Client: My target is a DUF2284 domain-containing protein from Bacteroidales. What is the site like?

Consultant: It combines helices, several loops and a short stretch of strand. All the structures and effects here come from comparing computed models, and none is measured.

Client: Here is the target sequence: MEFHPCYTAEDFTASLPVSDYIARFRDVERIGNYCLACPNYGRSWGCPPFRFDVGEYFAEYTSALLVATKITPLVPNLPISDSMTLIRTERIRLEQRLLEMEHQYDGRAFTYVGSCLYCPKGTCTRTDGKPCRHPDLVRPSLEACGFDIVRTTSELFGIELKWGEEGRLPEYLTLVCGFFHNADNVIWNG

And here is the starting binder, a nanobody: QLQLVETGGGLVKPGGSLRLSCVVSGFTLSSYSMAWVRQAPGKELEWVSSIDPDDGDTYYEDSVKGRFTISTDNAKNTLYLQMSSLKPEDTAVYYCARHDSSYSGSFRAHWGQGTQVTVSS

Folding the sequences together gives this model.
């Protein structure tokens, strides 16, 4: 018998042309500057700077599916140390479905939300100059590709993205992933 | 009101030392990831050093490792960058930054106005 005893989770989806998503929500300079203050910059294979042309990562696709998962803890004001407990199960579910959809629809997933799921903390091979141990699983985040997630959540989903303050988690967490494709009819069933 | 104010920049000869200070107000310094980021003349912004609020771990860009030390004095709400063995290549405006996380993969940063460091003979 399995439960999620400490939170609820709800999925939201939106679809739009990739050209519209780029034109409305991509700002490489402004969004990229946030990454420069991040501890994972240059130390994780899922984070910038990338060794590939980011624009070419999604250039061949015409449609974007965006998936937001709103995670609401049952108890308010949890400490920041609880963040992984709240998000890990949902991240695994989202990433598995999105990677499956790459094969099913011949598309490209954006799944890296904050940190790597696949290697123990502090052990990424990027710090040693070695290839990723899991290149078949690791995908960049939308934000690392220059997309404004604050505006994505508010304008496409009506969800205000919340920030942790003073060592406490926000009221709810919002995981945002993407799937770029050329298929006529993509079904989200994650 | 959130503020970050950098001081301590100046002109120094190669091999010299400086200590930069960033006095913060409007938040508890120890509750946030803090960073130093610099911009040399005509160059892009470059991450220099970070300090993690959870465990106090420090991180350094390779070219400053062993020469620069990031630290905090939480009683004074002040972030420091102790710079030694300074080189002309370290000439830049140095910014203090607070890194905010949504704890769901999204980030933002709050910046000070910067302090100029010039390393010249």
């Amino acid at each position: 018998m399995e439960f999620h005893p400490c939170y609820t989770a709800e999925d939201f989806t939106a679809s739009l042309p990739v050209s519209d998503y780029i034109a409305r929500f991509r700002d490489v300079e402004r969004i990229g500057n946030y990454c420069l203050a991040c501890p994972n910059y240059g130390r994780s294979w899922g984070c910038p700077p990338f060794r590939f042309d980011v624009g070419e990562y999604f250039a061949e696709y015409t449609s974007a599916l965006l998936v937001a998962t709103k995670i609401t803890p049952l108890v308010p004001n949890l400490p920041i140390s609880d963040s992984m407990t709240l998000i890990r199960t949902e991240r695994i579910r989202l990433e598995q479905r999105l990677l499956e959809m790459e094969h099913q629809y011949d598309g490209r997933a954006f799944t890296y939300v904050g940190s790597c799921l696949y290697c123990p903390k502090g052990t990424c091979t990027r710090t040693d100059g070695k290839p990723c141990r899991h290149p078949d699983l690791v995908r960049p985040s939308l934000e690392a590709c220059g997309f404004d997630i604050v505006r994505t959540t508010s304008e496409l989903f009506g969800i205000e993205l919340k920030w942790g303050e003073e060592g406490r988690l926000p009221e709810y967490l919002t995981l945002v992933c993407g799937f770029f494709h050329n298929a006529d009819n993509v079904i989200w069933n994650g | 009101q959130l503020q970050l104010v950098e001081t301590g920049g100046g002109l120094v000869k190669p091999g010299g030392s400086l200590r930069l200070s960033c006095v913060v107000s409007g938040f508890t310094l120890s509750s946030y990831s803090m960073a130093w980021v610099r911009q040399a003349p005509g160059k892009e912004l470059e991450w220099v050093s970070s300090i993690d609020p959870d465990d106090g771990d420090t991180y350094y860009e390779d070219s400053v490792k062993g020469r620069f030390t990031i630290s905090t004095d939480n009683a004074k709400n002040t972030l420091y960058l102790q710079m030694s063995s300074l080189k002309p290549e370290d000439t830049a405006v140095y910014y203090c930054a607070r890194h905010d996380s949504s704890y769901s993969g999204s980030f933002r940063a709050h910046w000070g106005q910067g302090t100029q460091v010039t390393v010249s003979s």

Numbering runs sequentially along each chain, not by an antibody scheme. Would the variant with Ser101 to Tyr and Ser104 to Met hurt the binder's grip?

Consultant: Yes, it is predicted to weaken binding greatly. Both mutations sit in CDR3, the third binding loop. Ser101 makes a backbone hydrogen bond with target Gly164, whereas tyrosine only brushes that spot. Met104 gains packing against target Ile87 and Leu175 but gives up serine's hydrogen bond to the backbone of Thr174. The added bulk may keep the loop from seating closely, though neither mutation can be blamed alone.

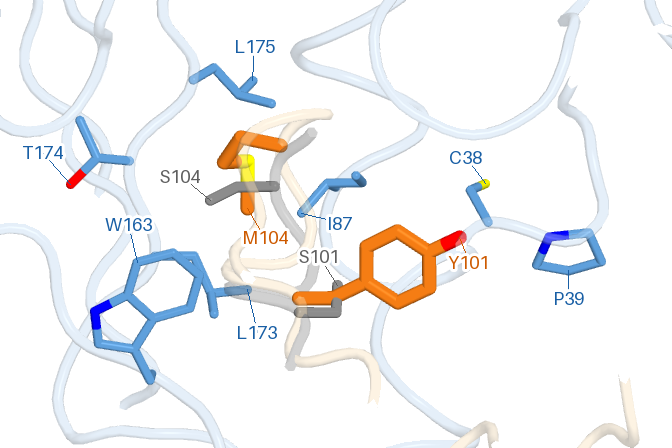
Ser101 to Tyr and Ser104 to Met near target Ile87, Trp163 and Thr174, with old side chains gray, new ones orange and target residues blue. Here and below, any dashes link polar atoms that lie close in one sampled model; the text goes by what most predictions agree on, which may be fewer bonds.

Client: Would you expect Ala35 to Val with Tyr103 to Ser to loosen the hold?

Consultant: Yes, the modelled hold loosens. In CDR3, Tyr103 lies against target Ile80, Ser83, Gly164 and Leu169. Serine touches target Ile87 and Leu173 instead, and the binder's Ser101 loses its backbone bond. In CDR1, valine makes less contact with target Ala37 than alanine does. Taking an aromatic ring from a largely nonpolar patch is a plausible cost, but valine may contribute.

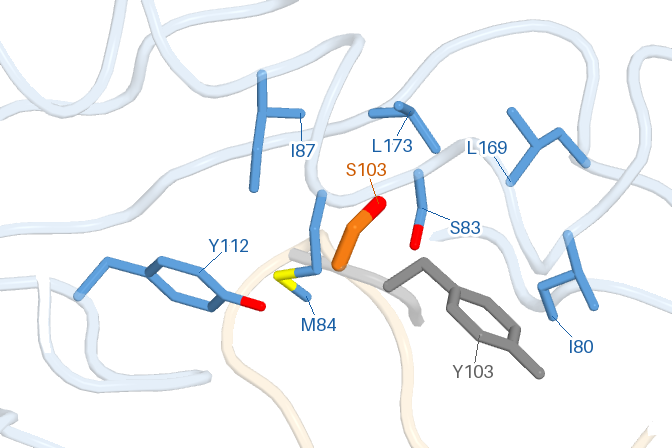
Tyr103 to Ser among target Ile80, Ser83, Ile87, Leu169 and Leu173.

Client: With Ser102 to Pro, would the binder hold on more firmly?

Consultant: No, less firmly, by prediction. This CDR3 serine rests against target Leu161 and Trp163. Proline trades those contacts for a backbone hydrogen bond to target Tyr112, and neighbouring Ser101 loses its bond to target Gly164. Proline's ring restricts the backbone, which probably bends the loop away from its original fit.

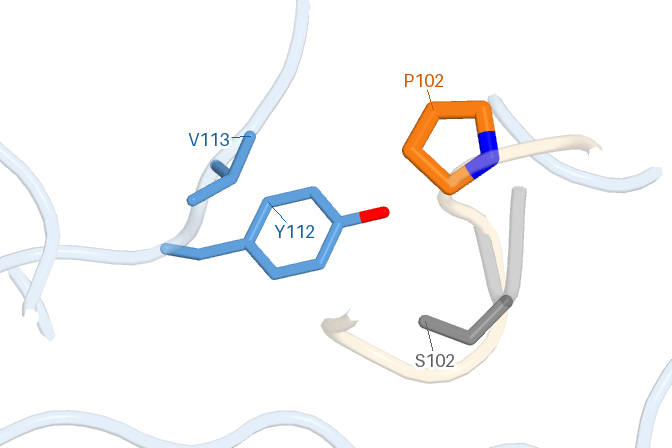
Ser102 to Pro near target Tyr112 and Val113, with the old binder laid onto the new pose.

Client: Could Ser106 to Ala with Phe107 to Asn cost the binder some grip?

Consultant: No, the computed grip tightens, and this becomes the best design so far. Both positions are in CDR3. Ala106 keeps serine's contact with target Leu161 and adds Ile149 and Trp163, nonpolar company that suits a methyl group. Asn107 retains phenylalanine's backbone hydrogen bond to target Glu143 and adds another through its side-chain amide. Either mutation, or both, could explain the gain.

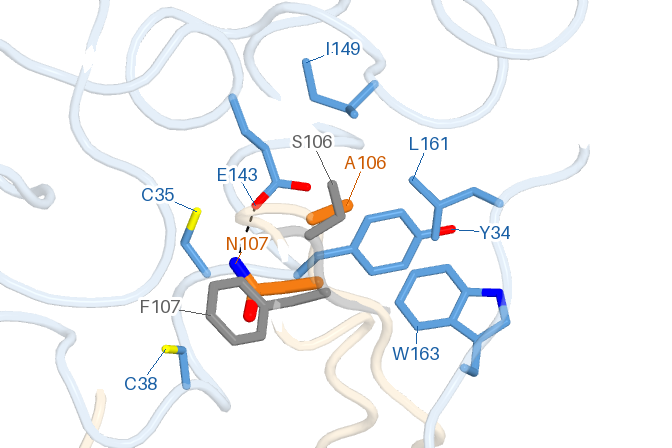
Ser106 to Ala and Phe107 to Asn beside target Glu143, Ile149, Leu161 and Trp163.

Client: Carrying those two forward, would it bind better or worse after Thr28 to Ala and Asp100 to Met?

Consultant: Worse, the prediction says. Thr28 in CDR1 hydrogen-bonds to target Glu166 through both backbone and side chain. Alanine makes no lasting contact, and the binder's Tyr32 also loses a bond to that glutamate. In CDR3, methionine lies against target Trp163 just as aspartate does, so the lost CDR1 bonds seem the likelier cause.

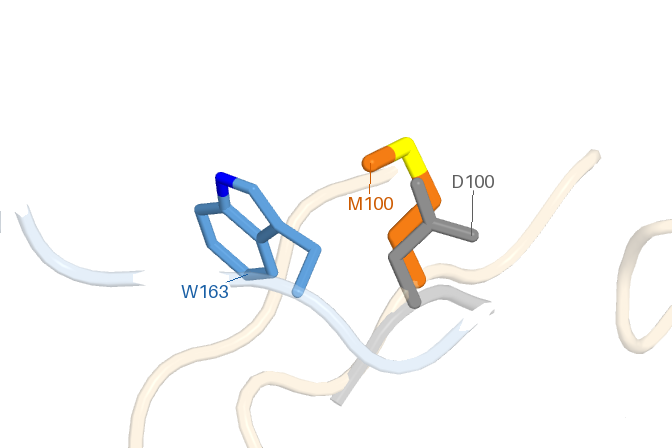
Asp100 to Met beside target Trp163.

Client: What is your verdict on Pro53 to Lys: a help, a hindrance, or neither?

Consultant: A predicted help, so it joins the best design so far. Proline in CDR2 hardly reaches target Ile80, while lysine settles against it, presumably using its long hydrocarbon stem. Nearby, binder Asp52 gains contact with target Pro39, and binder Asp54 forms a salt bridge with target Lys121. One hydrogen bond from binder Tyr32 to target Glu166 goes, but a better seated CDR2 may outweigh that.

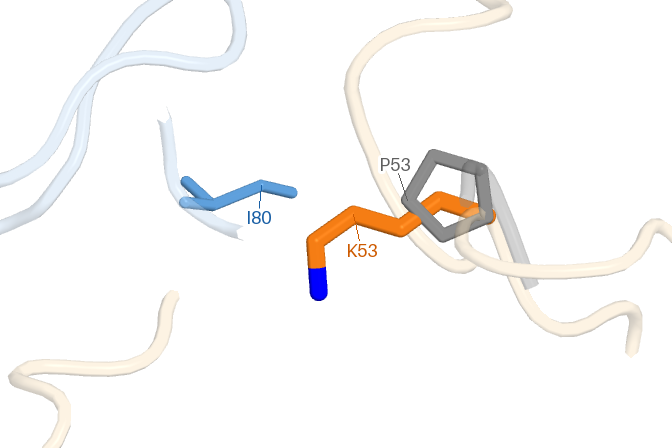
Pro53 to Lys beside target Ile80.

Client: Would the variant with Ser102 to Pro and Arg108 to Ile hurt the grip?

Consultant: Yes, predicted binding is far weaker. Proline again abandons target Leu161 and Trp163, now only grazing Gly114. Further along CDR3, Ile108 keeps arginine's contact with target Trp163 and adds Tyr34. Elsewhere, CDR1 loses contacts with target Glu166, and binder Lys53 leaves target Ile80. Proline is the natural suspect, since it does harm alone, but isoleucine's share is unknown.

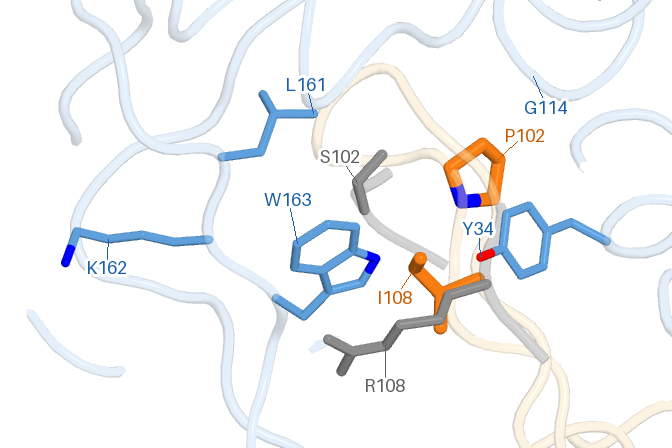
Ser102 to Pro and Arg108 to Ile near target Tyr34, Gly114, Leu161 and Trp163.

Client: Would you expect Asn107 to Tyr to loosen the hold?

Consultant: Yes, it loosens in the model. Tyrosine keeps the backbone hydrogen bond to target Glu143 but loses asparagine's side-chain bond to it, along with the contact with target Tyr34. The binder's Asp54 salt bridge also disappears. This suggests that a compact hydrogen-bond donor suits the glutamate better than a large ring.

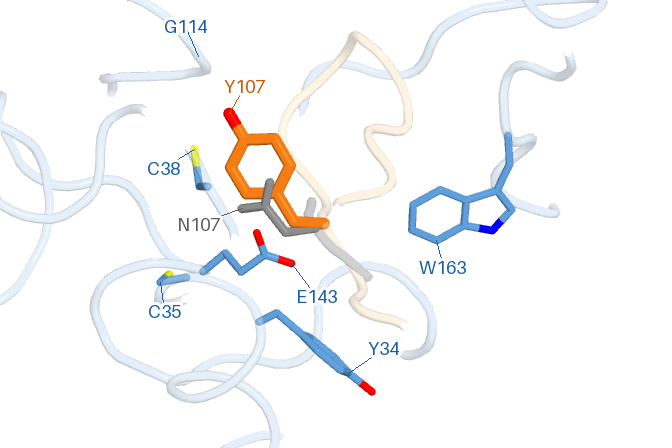
Asn107 to Tyr near target Tyr34, Cys38, Glu143 and Trp163.

Client: With Ser104 to Gly and Arg108 to Gly, would it hold on more firmly?

Consultant: Yes, more firmly by prediction, and both glycines enter the best design so far. The contacts don't explain it. Ser104 gives up its hydrogen bond and packing with target Thr174, Arg108 gives up its packing against target Trp163, and the glycines merely skim the surface. Perhaps their backbone freedom lets CDR3 sit with less strain.

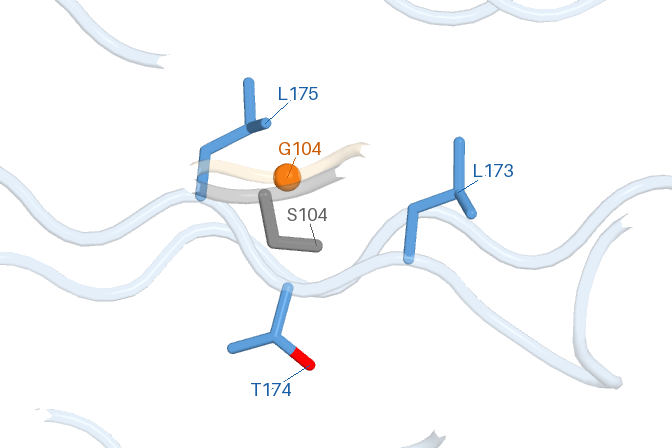
Ser104 to Gly beside target Leu173, Thr174 and Leu175.

Client: Could Ser33 to Glu cost the binder some grip?

Consultant: Yes, the computed grip loosens sharply. Either residue at this CDR1 position touches target Pro39, but with glutamate, binder Asp52 loses that proline and binder Lys53 loses target Ile80. A longer, negatively charged side chain may crowd or repel the acidic CDR2 loop.

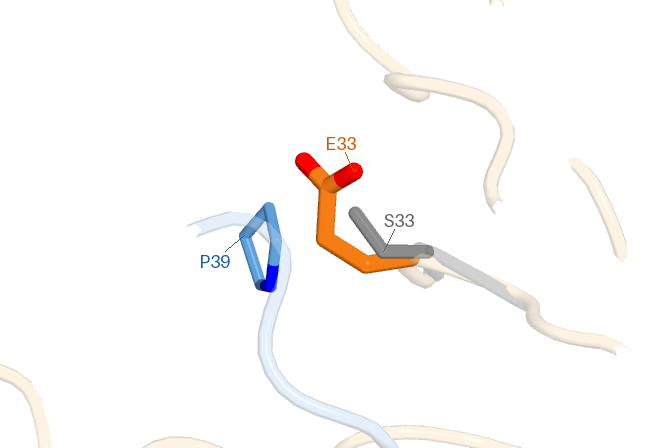
Ser33 to Glu beside target Pro39.

Client: Would it bind better or worse after Ser102 to Pro and Asn107 to Pro?

Consultant: Far worse in the model, and the binder shifts on the target. Position 102 moves from target Leu161 and Trp163 to Tyr112 and Val113. Pro107 loses both hydrogen bonds to target Glu143, as fits a residue with neither a backbone NH nor a polar side chain. New contacts appear, including a salt bridge from binder Asp55 to target Lys121, but apparently cannot compensate.

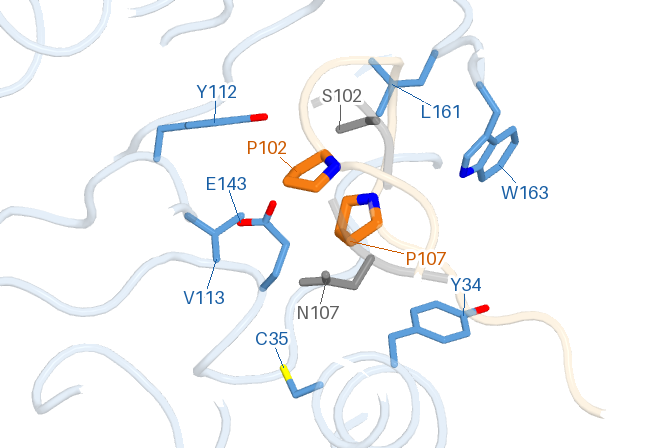
Ser102 to Pro and Asn107 to Pro near target Tyr112, Val113, Glu143, Leu161 and Trp163.

Client: Is Phe27 to Lys a help, a hindrance, or neither?

Consultant: A hindrance to predicted binding. Phenylalanine in CDR1 scarcely meets target Glu166, while lysine forms a salt bridge with target Glu165. Other polar contacts appear too, although the binder's framework Leu45 loses target Asn33. These mostly favourable changes don't account for the result. Phenylalanine might help support the shape of its own loop.

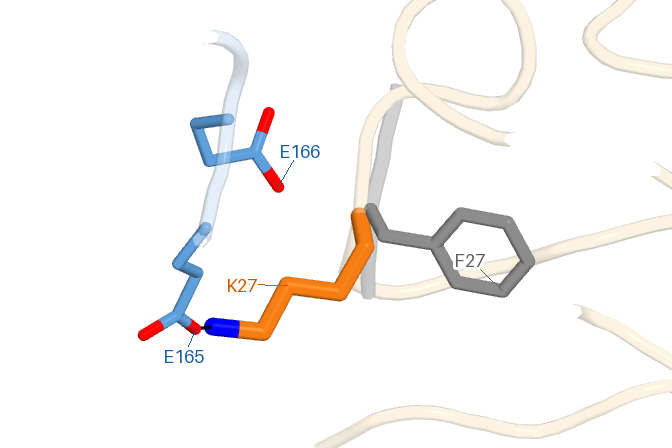
Phe27 to Lys beside target Glu165 and Glu166.

Client: Would the variant with Asp55 to Asn and Ala109 to Val hurt the grip?

Consultant: No, binding is expected to hold about steady, and the best design so far stays unchanged. Position 55 in CDR2 is only at the edge of target Lys121 either way. In CDR3, valine keeps alanine's contact with target Tyr34 and adds Ala37, while binder Asn107 and Trp111 lose some packing. The gains and losses may cancel.

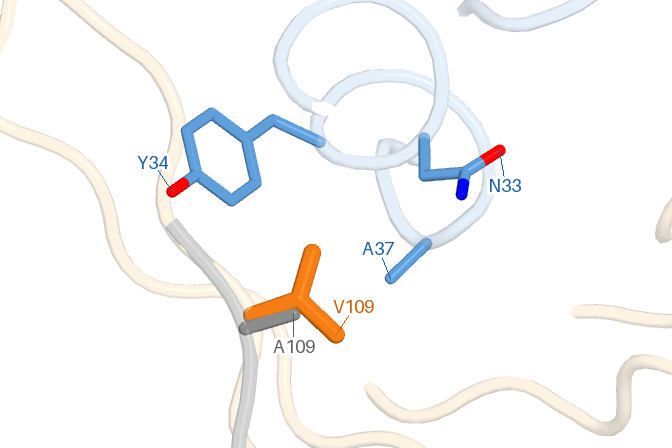
Ala109 to Val near target Asn33, Tyr34 and Ala37.

Client: Would you expect Ser102 to Tyr with Gly104 to Glu to loosen the hold?

Consultant: Yes, the predicted hold is much looser. Tyr102 loses serine's place against target Leu161 and Trp163 and finds no stable partner. Glu104 makes more contact than glycine, touching target Leu173 and bonding through its backbone to target Tyr112, yet CDR1 loses contacts with target Glu166. This stretch of CDR3 probably cannot take both large side chains without rearranging.

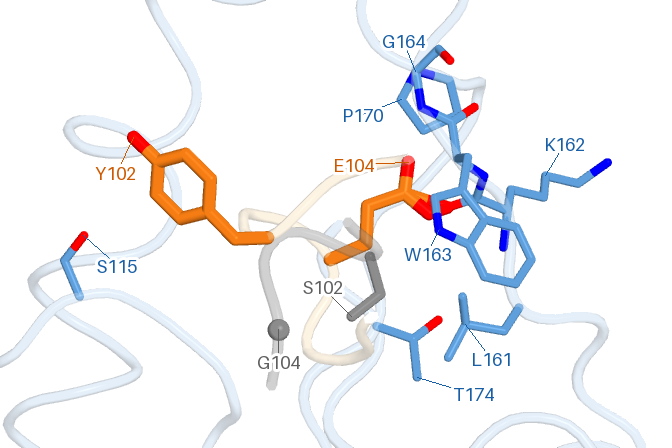
Ser102 to Tyr and Gly104 to Glu near target Leu161, Trp163 and Thr174, with the old binder laid onto the new pose.

Client: With Tyr32 to Asn and Ser33 to Met, would it hold on more firmly?

Consultant: No, far less firmly, as modelled. Tyr32 lies against target Glu166 and hydrogen-bonds to its backbone. The shorter asparagine does neither, and binder Thr28 loses its backbone bond there too. Met33 keeps serine's contact with target Pro39, while framework contacts reshuffle. Weaker CDR1 anchoring is a likely cause, though extra bulk at position 33 may also matter.

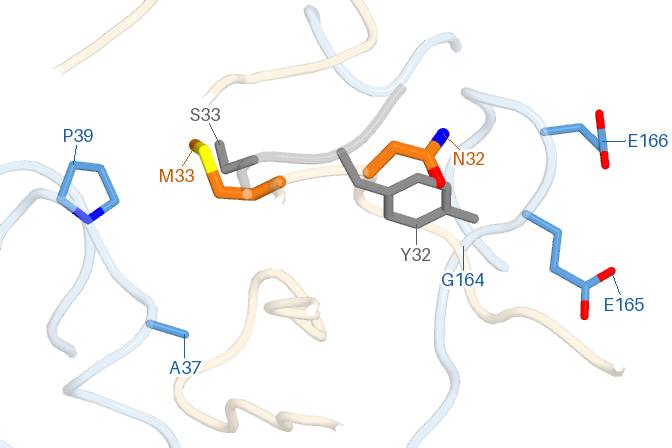
Tyr32 to Asn and Ser33 to Met near target Pro39, Glu165 and Glu166.

Client: Which design comes out best overall?

Consultant: The one carrying Pro53 to Lys, Ser104 to Gly, Ser106 to Ala, Phe107 to Asn and Arg108 to Gly. Its predicted binding is far better than the starting binder's, and its interface is modelled with confidence.

Its sequence is: QLQLVETGGGLVKPGGSLRLSCVVSGFTLSSYSMAWVRQAPGKELEWVSSIDKDDGDTYYEDSVKGRFTISTDNAKNTLYLQMSSLKPEDTAVYYCARHDSSYGGANGAHWGQGTQVTVSS

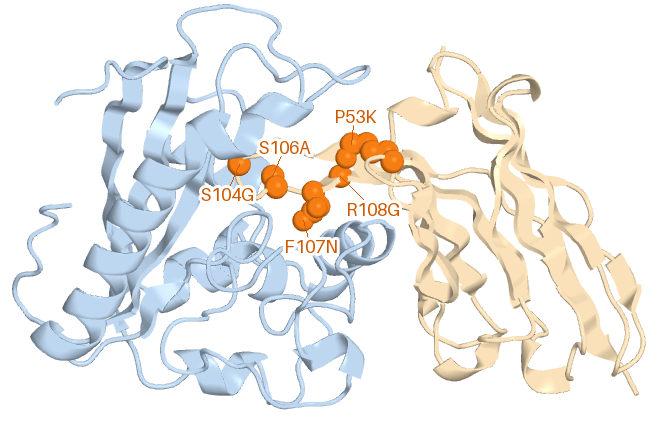
The whole final complex, with the target pale blue, the binder pale orange and side chains that differ from the start as orange spheres.

Client: So what does this target want from a binder?

Consultant: The predictions favor a CDR3 with compact residues around an aromatic Tyr103, which covers target Ile80, Ser83 and Leu169. On the binder, that means Ser101 pairing with the backbone of target Gly164, Ser102 and Ala106 against target Leu161 and Trp163, and Asn107 hydrogen-bonding to target Glu143. Glycines at 104 and 108 are favored as a pair.

Outside that loop, they favor binder Thr28 and Tyr32 bonding to target Glu166, a small Ser33 against target Pro39, a long Lys53 reaching target Ile80, and an acidic Asp54 meeting target Lys121. The framework's nonpolar Val37, Leu45 and Trp47 cover target Leu36, though no variant tests them.

They disfavor proline at binder position 102, tyrosine at 107, glutamate at 33 and lysine at 27, as well as paired mutations that enlarge 104 together with 101 or 102. A new salt bridge or extra packing is no guarantee of better predicted binding, especially when existing contacts are lost in exchange.